# Editing a minibinder against an AA1-like domain-containing protein

The target is an AA1-like domain-containing protein from Helotiales.

Target sequence: MRLLQLILALGLAMLSQAKMSTDFETHAVGVFEIKDFLVFNVVSTETRDPTTRLNNRTISFVFADPNANTTIKCEDGWTKSATADNTPFSYIYCGAGPNSNGFSSFRFKTYENPGKFDLQLTHSFSDPTHYPPPYNYVQYFAPASFELECSKSRNSARCTLGGPVRAAINQITN

Starting binder: MIEFFLNLSGMSEENREEFLETFFEMLEAYREIKEQGYENPPQKFLEDPEVEKKLKEFIKKFGPNPHEVFVWFDLFVKLL

The two are predicted to dock like this:
């Protein structure tokens, strides 16, 4: 009973806290900047079942938010086989970065192959100058679509981006 | 906010139990930080590498964005 009462009280409090600041018209918001993009795929065969292929996949990039003057490296790895696909459609935490007062994360919105996918990028940080407490912890969101240049070898693909990408922020919450 | 309840309602019994157990373990650590009066509790919470790893794994498994987890922490600290 106590846990259910806490969940109900949390729900009511969360609804109250859902109100957002309306002060966004007095504050210009820039874009996210993404560079040094690398997606890598290596195919291996499990020793117990040599007909079973295992894809070991990684992603890495540099994620900058000029609005908070932050830069951090985002990275993750996952596997895909005939029986399991661990592509991260849930958020991946990139970290807070040195001297940062916030944190960044990303997830796949779509994933077609190592060279073609969409990401949802986010950065949360404290900005009491533009968002008065208690609304000072804000989260910026930006989607981005990627088509990378891939080079292939026998059992691998290495996909990179020729230049930086700007991702327009299209949602803010606090 | 609504997402916390939606996550719970859509989970198997085993996943729900793990979600709540892990969430409240992290919440206790966060509450201690809030009680000590640190200026930036999320940053202080993430300074412990084991805590950061646990949060990263929690988010990857259950799907909330990291910002929402800290919003939930702040709400529960007020209620408990």

Every structure here is modeled, and every binding outcome is a prediction from the modeled interface, not a measurement.

## p.Gly63Ala + p.Pro64Asn + p.Pro66Ser + p.His67Met

When p.Gly63Ala + p.Pro64Asn + p.Pro66Ser + p.His67Met is applied, contact with the target should weaken. Neither this variant nor the starting binder, our first parent sequence, docks convincingly, so there are no contacts to compare. Replacing a glycine and two prolines may disturb the turn into the binder's helix 5. The edits are dropped.

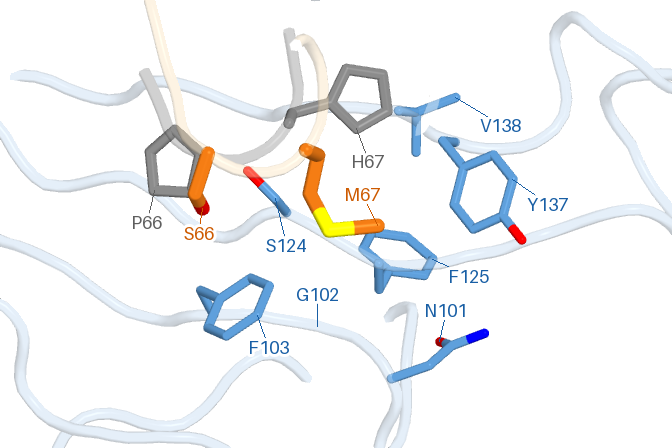
Close-up of p.His67Met and p.Pro66Ser with target Phe103, Ser124 and Tyr137, showing old side chains in gray, new ones in orange and target residues in blue. Each close-up shows one of several predicted models, with close polar atoms joined by dashes; the description keeps to bonds found in a majority of the models.

## p.Phe70Tyr

Under p.Phe70Tyr, predicted binding is worse. The edit adds a hydroxyl to a ring in helix 5, which can be costly if buried without a hydrogen-bond partner. With no reliable pose before or after, that remains a guess. Phe70 stays.

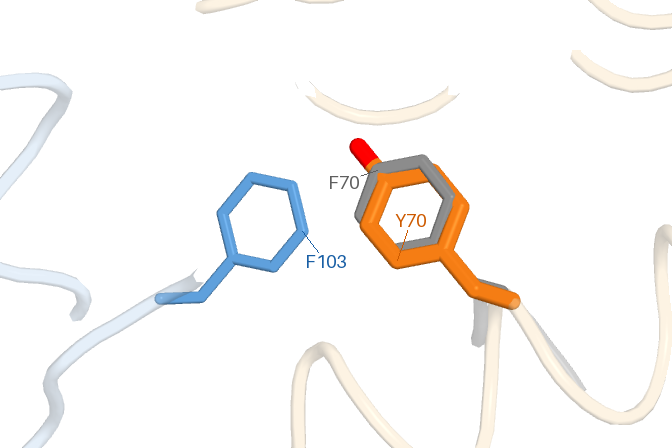
Close-up of p.Phe70Tyr with target Phe103.

## p.Phe4Val + p.Leu8Trp + p.Glu52Tyr + p.His67Asn

Probably, p.Phe4Val + p.Leu8Trp + p.Glu52Tyr + p.His67Asn leaves the binder holding the target less tightly. The edits resize two hydrophobic residues in helix 1, remove a charge from helix 4 and put an amide in place of a ring in helix 5. Docking remains too uncertain to explain the loss, and none is kept.

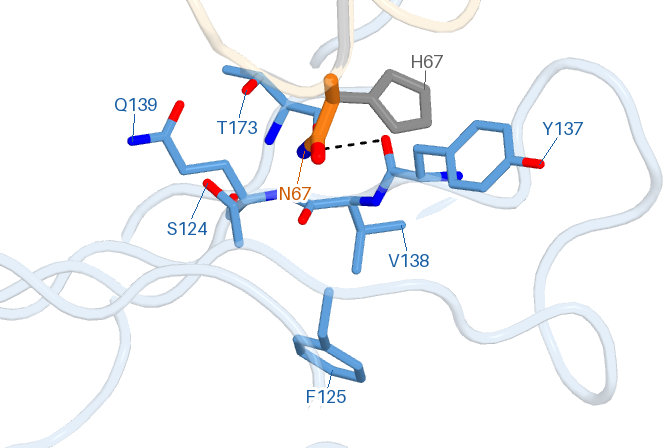
Close-up of p.His67Asn with target Ser124, Tyr137 and Gln139, the parent overlaid on the variant's pose.

## p.Phe4Lys

The edit p.Phe4Lys leaves the binder's predicted hold looser than that of the parent sequence. A flexible, charged side chain replaces an aromatic one in helix 1. Like valine before it, lysine offers less hydrophobic surface, though no dependable contacts show whether that matters. Phe4 is retained.

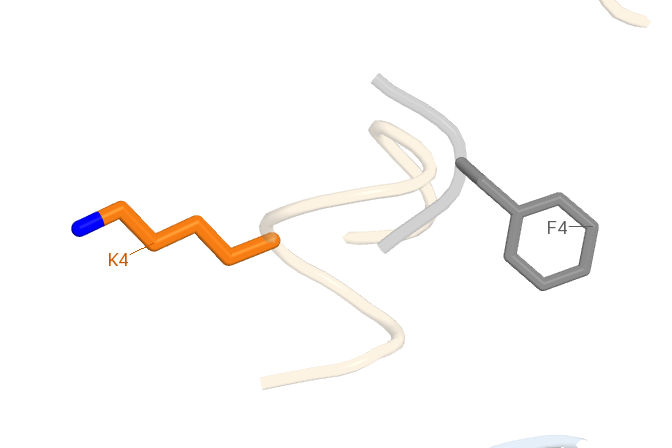
Close-up of p.Phe4Lys, the parent overlaid on the variant's pose, with no target residue near enough to draw.

## p.Ile2Val + p.Leu20Phe + p.Leu75Met + p.Phe76Arg

Compared with the parent sequence, the p.Ile2Val + p.Leu20Phe + p.Leu75Met + p.Phe76Arg variant is predicted to bind worse. Three edits, in helices 1, 2 and 5, exchange hydrophobic residues, while Arg76 brings a charge into helix 5. The binder still has no settled placement, so the cause is unresolved. The set is discarded.

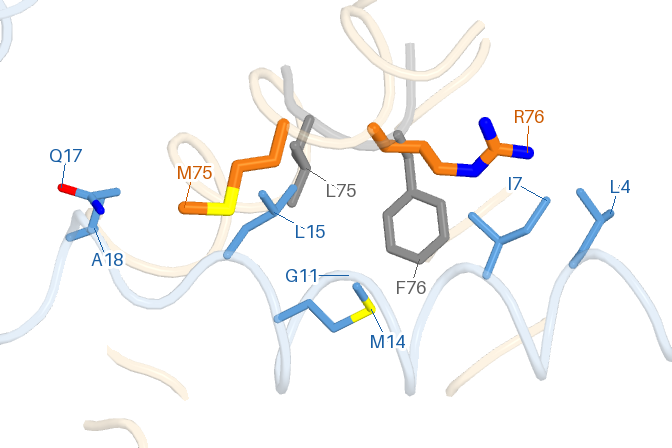
Close-up of p.Leu75Met and p.Phe76Arg with target Ile7, Met14 and Leu15.

## p.Phe24Val + p.Asn40Asp + p.Ile59Val + p.Lys60Arg

When p.Phe24Val + p.Asn40Asp + p.Ile59Val + p.Lys60Arg is applied, contact with the target should stay about the same. The helix 4 edits at 59 and 60 are conservative, Val24 removes a ring from helix 2, and Asp40 adds charge to a loop. A tie between two uncertainly docked designs says little about what these positions tolerate. The parent sequence stands.

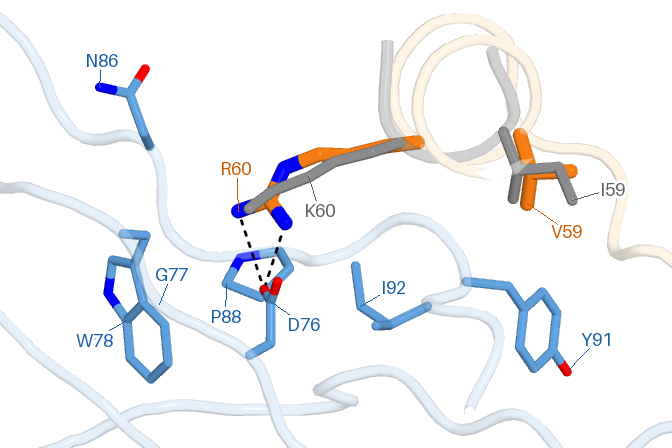
Close-up of p.Lys60Arg and p.Ile59Val with target Asp76, Tyr91 and Ile92.

## p.Leu8Ile

Under p.Leu8Ile, predicted binding is essentially unaffected. The binder's Leu8, in helix 1, has no trustworthy placement against the target, and its isomer Ile8 makes no lasting contact. Moving the branch point seems to offer nothing, so leucine stays.

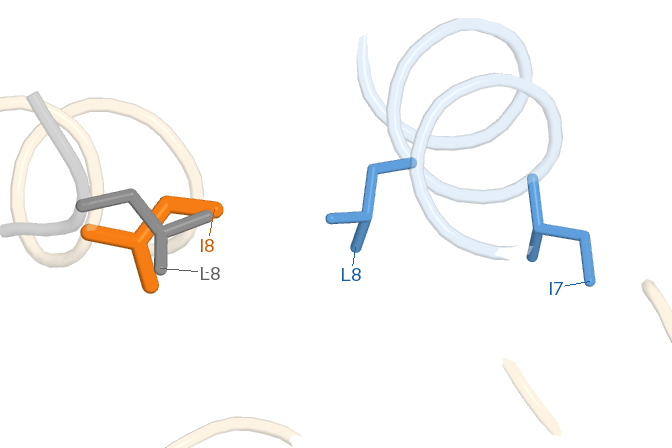
Close-up of the binder's p.Leu8Ile with the target's Ile7 and Leu8.

## p.Met1Ile + p.Phe5Ile + p.Lys60Thr + p.Phe76Met

Probably, p.Met1Ile + p.Phe5Ile + p.Lys60Thr + p.Phe76Met leaves the binder less firmly attached. The binder's first residue becomes branched, helices 1 and 5 each lose a ring, and helix 4 loses a positive charge. Neither design docks reliably enough to show which change matters, and all are dropped.

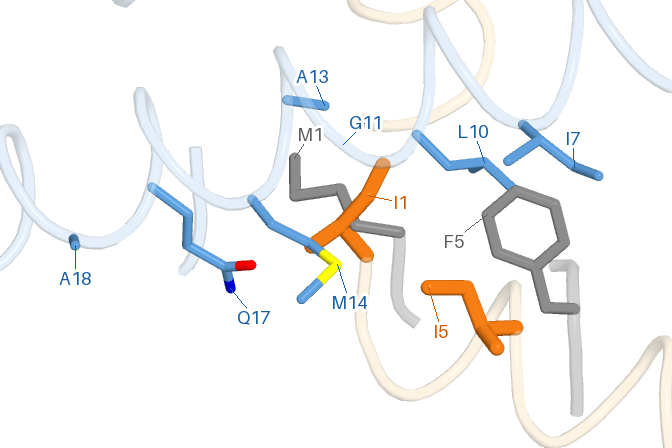
Close-up of p.Met1Ile and p.Phe5Ile with target Leu10, Ala13 and Met14.

## p.Gln43Met

The edit p.Gln43Met leaves the predicted hold far tighter than that of the parent sequence. With Gln43 in helix 3, the binder has no convincing pose. With Met43 it has one, and the new side chain rests against the target's loop residue Asn101 and the adjoining strand residue Gly102.

Methionine is about as long as glutamine but has a nonpolar thioether in place of the amide. Since glycine has no side chain, it plausibly leaves a shallow surface that methionine can cover without burying an unpaired polar group. This variant becomes the parent sequence.

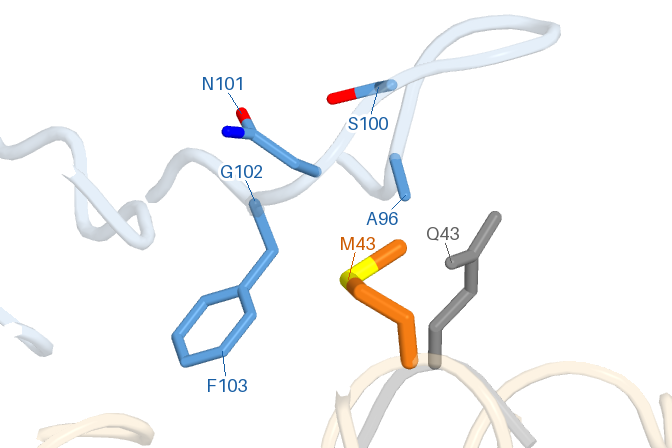
Close-up of p.Gln43Met with target Asn101, Gly102 and Phe103.

## p.Glu52Leu

Set against the new parent sequence, the p.Glu52Leu variant is predicted to bind worse. Glu52, in helix 4, both lies against the target's Tyr93 and hydrogen-bonds to it. Leucine keeps the packing but cannot form the bond. The salt bridge from binder Lys60 to target Asp76 also disappears, suggesting that Glu52 helps position the helix. Glutamate stays.

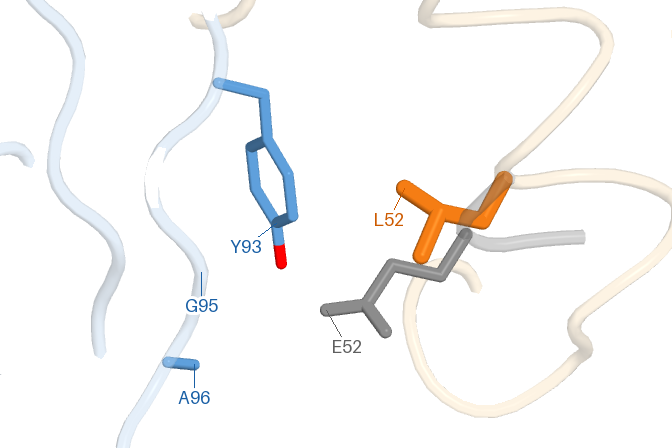
Close-up of p.Glu52Leu with target Tyr93, Gly95 and Ala96.

## p.His67Phe

When p.His67Phe is applied, contact with the target should weaken. His67, in helix 5, nestles against the target's strand residues Ser124, Tyr137, Val138 and Gln139, and hydrogen-bonds to Ser124. Phenylalanine touches the same residues but has no ring nitrogen to make that bond. The site appears to favor a ring with a well-placed polar atom, and His67 is kept.

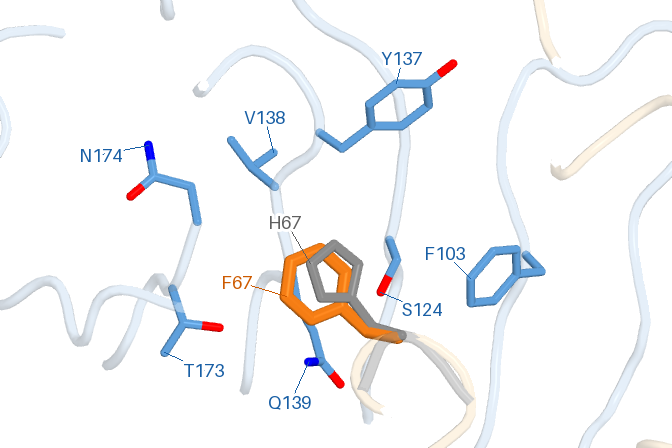
Close-up of p.His67Phe with target Ser124, Tyr137, Val138 and Gln139, the parent overlaid on the variant's pose.

## p.Glu39Ile + p.Pro41Ala + p.Pro42Ala + p.Glu52Tyr

Under p.Glu39Ile + p.Pro41Ala + p.Pro42Ala + p.Glu52Tyr, predicted binding is far worse, and the pose becomes unreliable. In the parent sequence, Glu39 and Pro41 make no persistent contact, but Pro42 leans on target Tyr137 and Glu52 bonds to target Tyr93. Removing both prolines may loosen the start of helix 3, while Tyr52 gives up the carboxylate. These effects cannot be separated, and the variant is dropped.

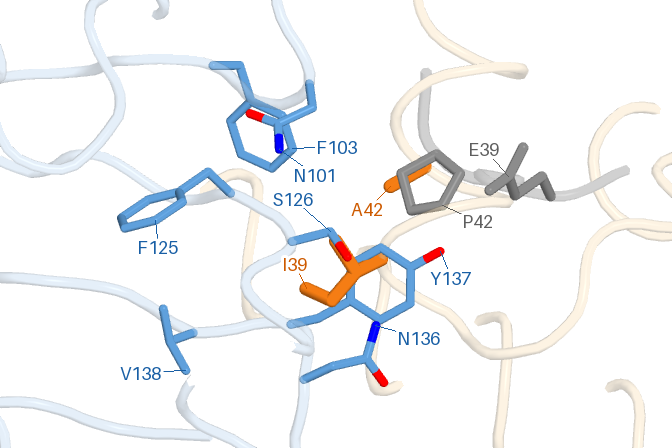
Close-up of p.Glu39Ile and p.Pro42Ala with target Asn101, Phe103 and Tyr137, the variant overlaid on the parent's pose.

## p.Asn40His + p.Pro41Ala + p.Glu52Lys + p.Lys56Asp

Probably, p.Asn40His + p.Pro41Ala + p.Glu52Lys + p.Lys56Asp leaves the binder holding on much less tightly. The parent's Asn40 hydrogen-bonds to the backbone of target Asn101, while Glu52 and Lys56 both meet target Tyr93. The variant has no dependable pose. Swapping the helix 4 charges preserves their sum but not their shapes, and short aspartate is unlikely to cover a ring as lysine does. The edits at 40 and 41 may contribute too. None is kept.

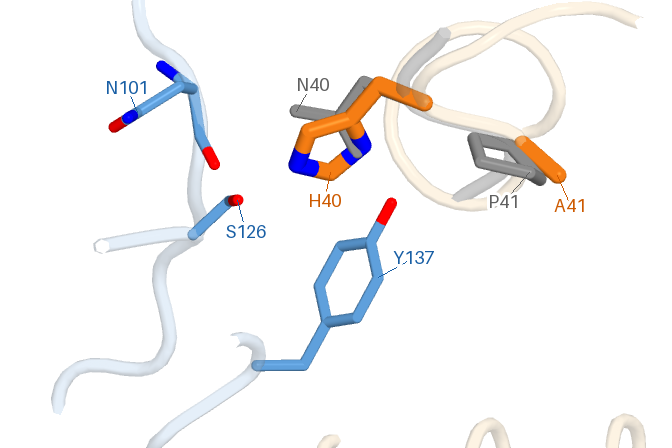
Close-up of p.Asn40His and p.Pro41Ala with target Asn101, Ser126 and Tyr137, the variant overlaid on the parent's pose.

## p.Pro42Trp + p.Met43Thr + p.Lys60His + p.His67Thr

The set p.Pro42Trp + p.Met43Thr + p.Lys60His + p.His67Thr leaves the predicted hold far looser than that of the parent sequence, with no clear docking. Every replaced residue has a target partner: Pro42 meets Tyr137, Met43 covers Asn101 and Gly102, Lys60 pairs with Asp76, and His67 bonds to Ser124. Tryptophan may crowd its site, the threonines may fall short, and mostly neutral histidine is a poor salt-bridge partner. No single edit can be blamed, and the set is discarded.

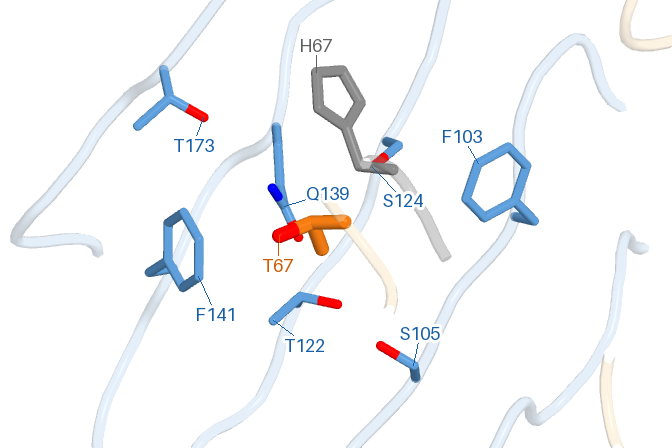
Close-up of p.His67Thr with target Phe103, Ser124 and Gln139, the variant overlaid on the parent's pose.

## p.Asn40Phe + p.Pro41Thr + p.Leu46Arg + p.Lys60Tyr

Relative to the parent sequence, the p.Asn40Phe + p.Pro41Thr + p.Leu46Arg + p.Lys60Tyr variant is predicted to bind far worse. It too lacks a credible pose. The parent's Leu46, in helix 3, sits against target Phe103, where a charged arginine may fit poorly. Phe40 cannot reproduce asparagine's hydrogen bond, Tyr60 cannot form a salt bridge with target Asp76, and Thr41 frees a constrained backbone. Any of these could contribute, and the parent sequence stands.

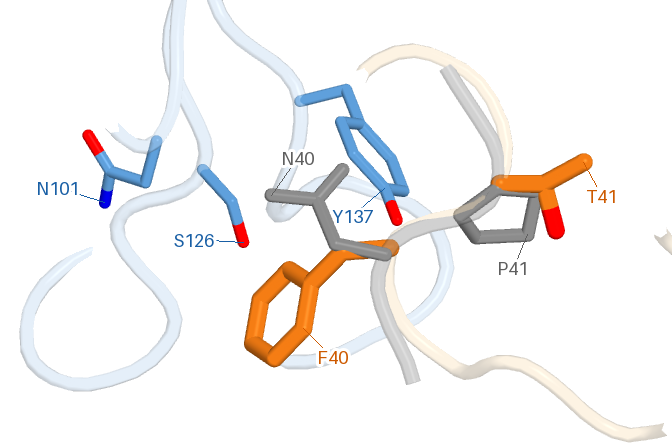
Close-up of p.Asn40Phe and p.Pro41Thr with target Asn101, Ser126 and Tyr137, the variant overlaid on the parent's pose.

## p.Met11Leu + p.Glu28Asp + p.Arg31Lys + p.Leu80Gln

When p.Met11Leu + p.Glu28Asp + p.Arg31Lys + p.Leu80Gln is applied, contact with the target should strengthen. None of the original residues touches the target consistently, and neither does Leu11 or Lys31. However, Asp28 in helix 2 now forms a salt bridge with target Arg2, and the terminal Gln80 just grazes target Gln5.

Elsewhere, binder Met1 and Phe5 gain contact with target Ala9, and binder Phe4 with target Leu6, while Asn40 loses its backbone hydrogen bond. The gain plausibly reflects better seating of the target's N-terminal helix, although no edit is tested alone. All four are carried forward.

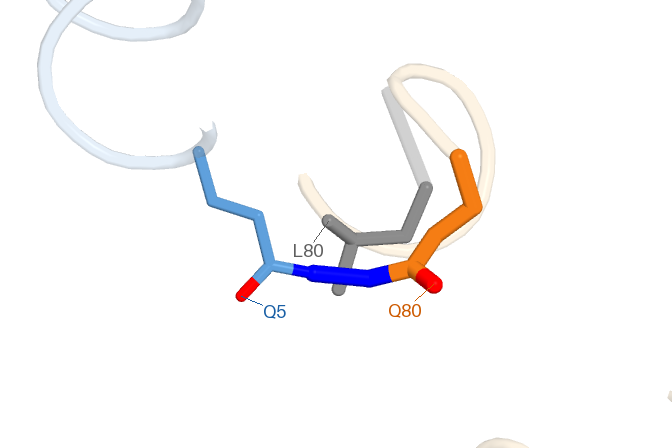
Close-up of p.Leu80Gln with target Gln5, the parent overlaid on the variant's pose.

## The resulting design

The best design overall carries p.Met11Leu + p.Glu28Asp + p.Arg31Lys + p.Gln43Met + p.Leu80Gln. It has a confidently modeled interface and is predicted to bind far better than the starting binder.

Final binder: MIEFFLNLSGLSEENREEFLETFFEMLDAYKEIKEQGYENPPMKFLEDPEVEKKLKEFIKKFGPNPHEVFVWFDLFVKLQ

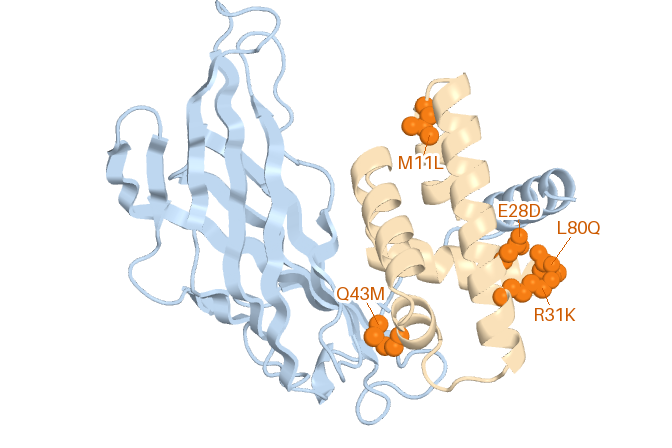
The whole final complex, with the target in pale blue, the binder in pale orange and side chains that differ from the start as orange spheres.

## What this target wants from a binder

The predictions favor a binder that covers two regions. On the target's strands and neighboring loops, they favor a flexible, nonpolar methionine at binder position 43, over target Asn101, Gly102 and Phe103. Binder Leu46, Pro66 and Phe70 add hydrophobic cover for Phe103. Binder Pro42 meets target Tyr137, Lys56 meets target Tyr93, and Ile59 and Pro66 meet target Tyr91.

Specific polar pairs accompany this packing. Single edits support a hydrogen-bonding glutamate at binder position 52 for target Tyr93, and a histidine at 67 for target Ser124. The model also pairs the positive charge of binder Lys60 with target Asp76, and the amide of binder Asn65 with target Gln139, though neither is tested alone.

The second region is the target's N-terminal helix, whose Leu6, Leu8, Ala9, Leu10 and Ala13 offer a hydrophobic surface. The favored design meets it with nonpolar Met1, Phe4, Phe5, Leu20, Phe24, Phe76 and Leu79, and sets acidic Asp28 against target Arg2.

The predictions disfavor purely hydrophobic replacements at binder positions 52 and 67, a return to glutamine at 43 and, from the less certain early models, lysine at 4 or tyrosine at 70. Changing the prolines at 41 and 42 together with other contact residues is also best avoided, since every such variant loses its modeled pose.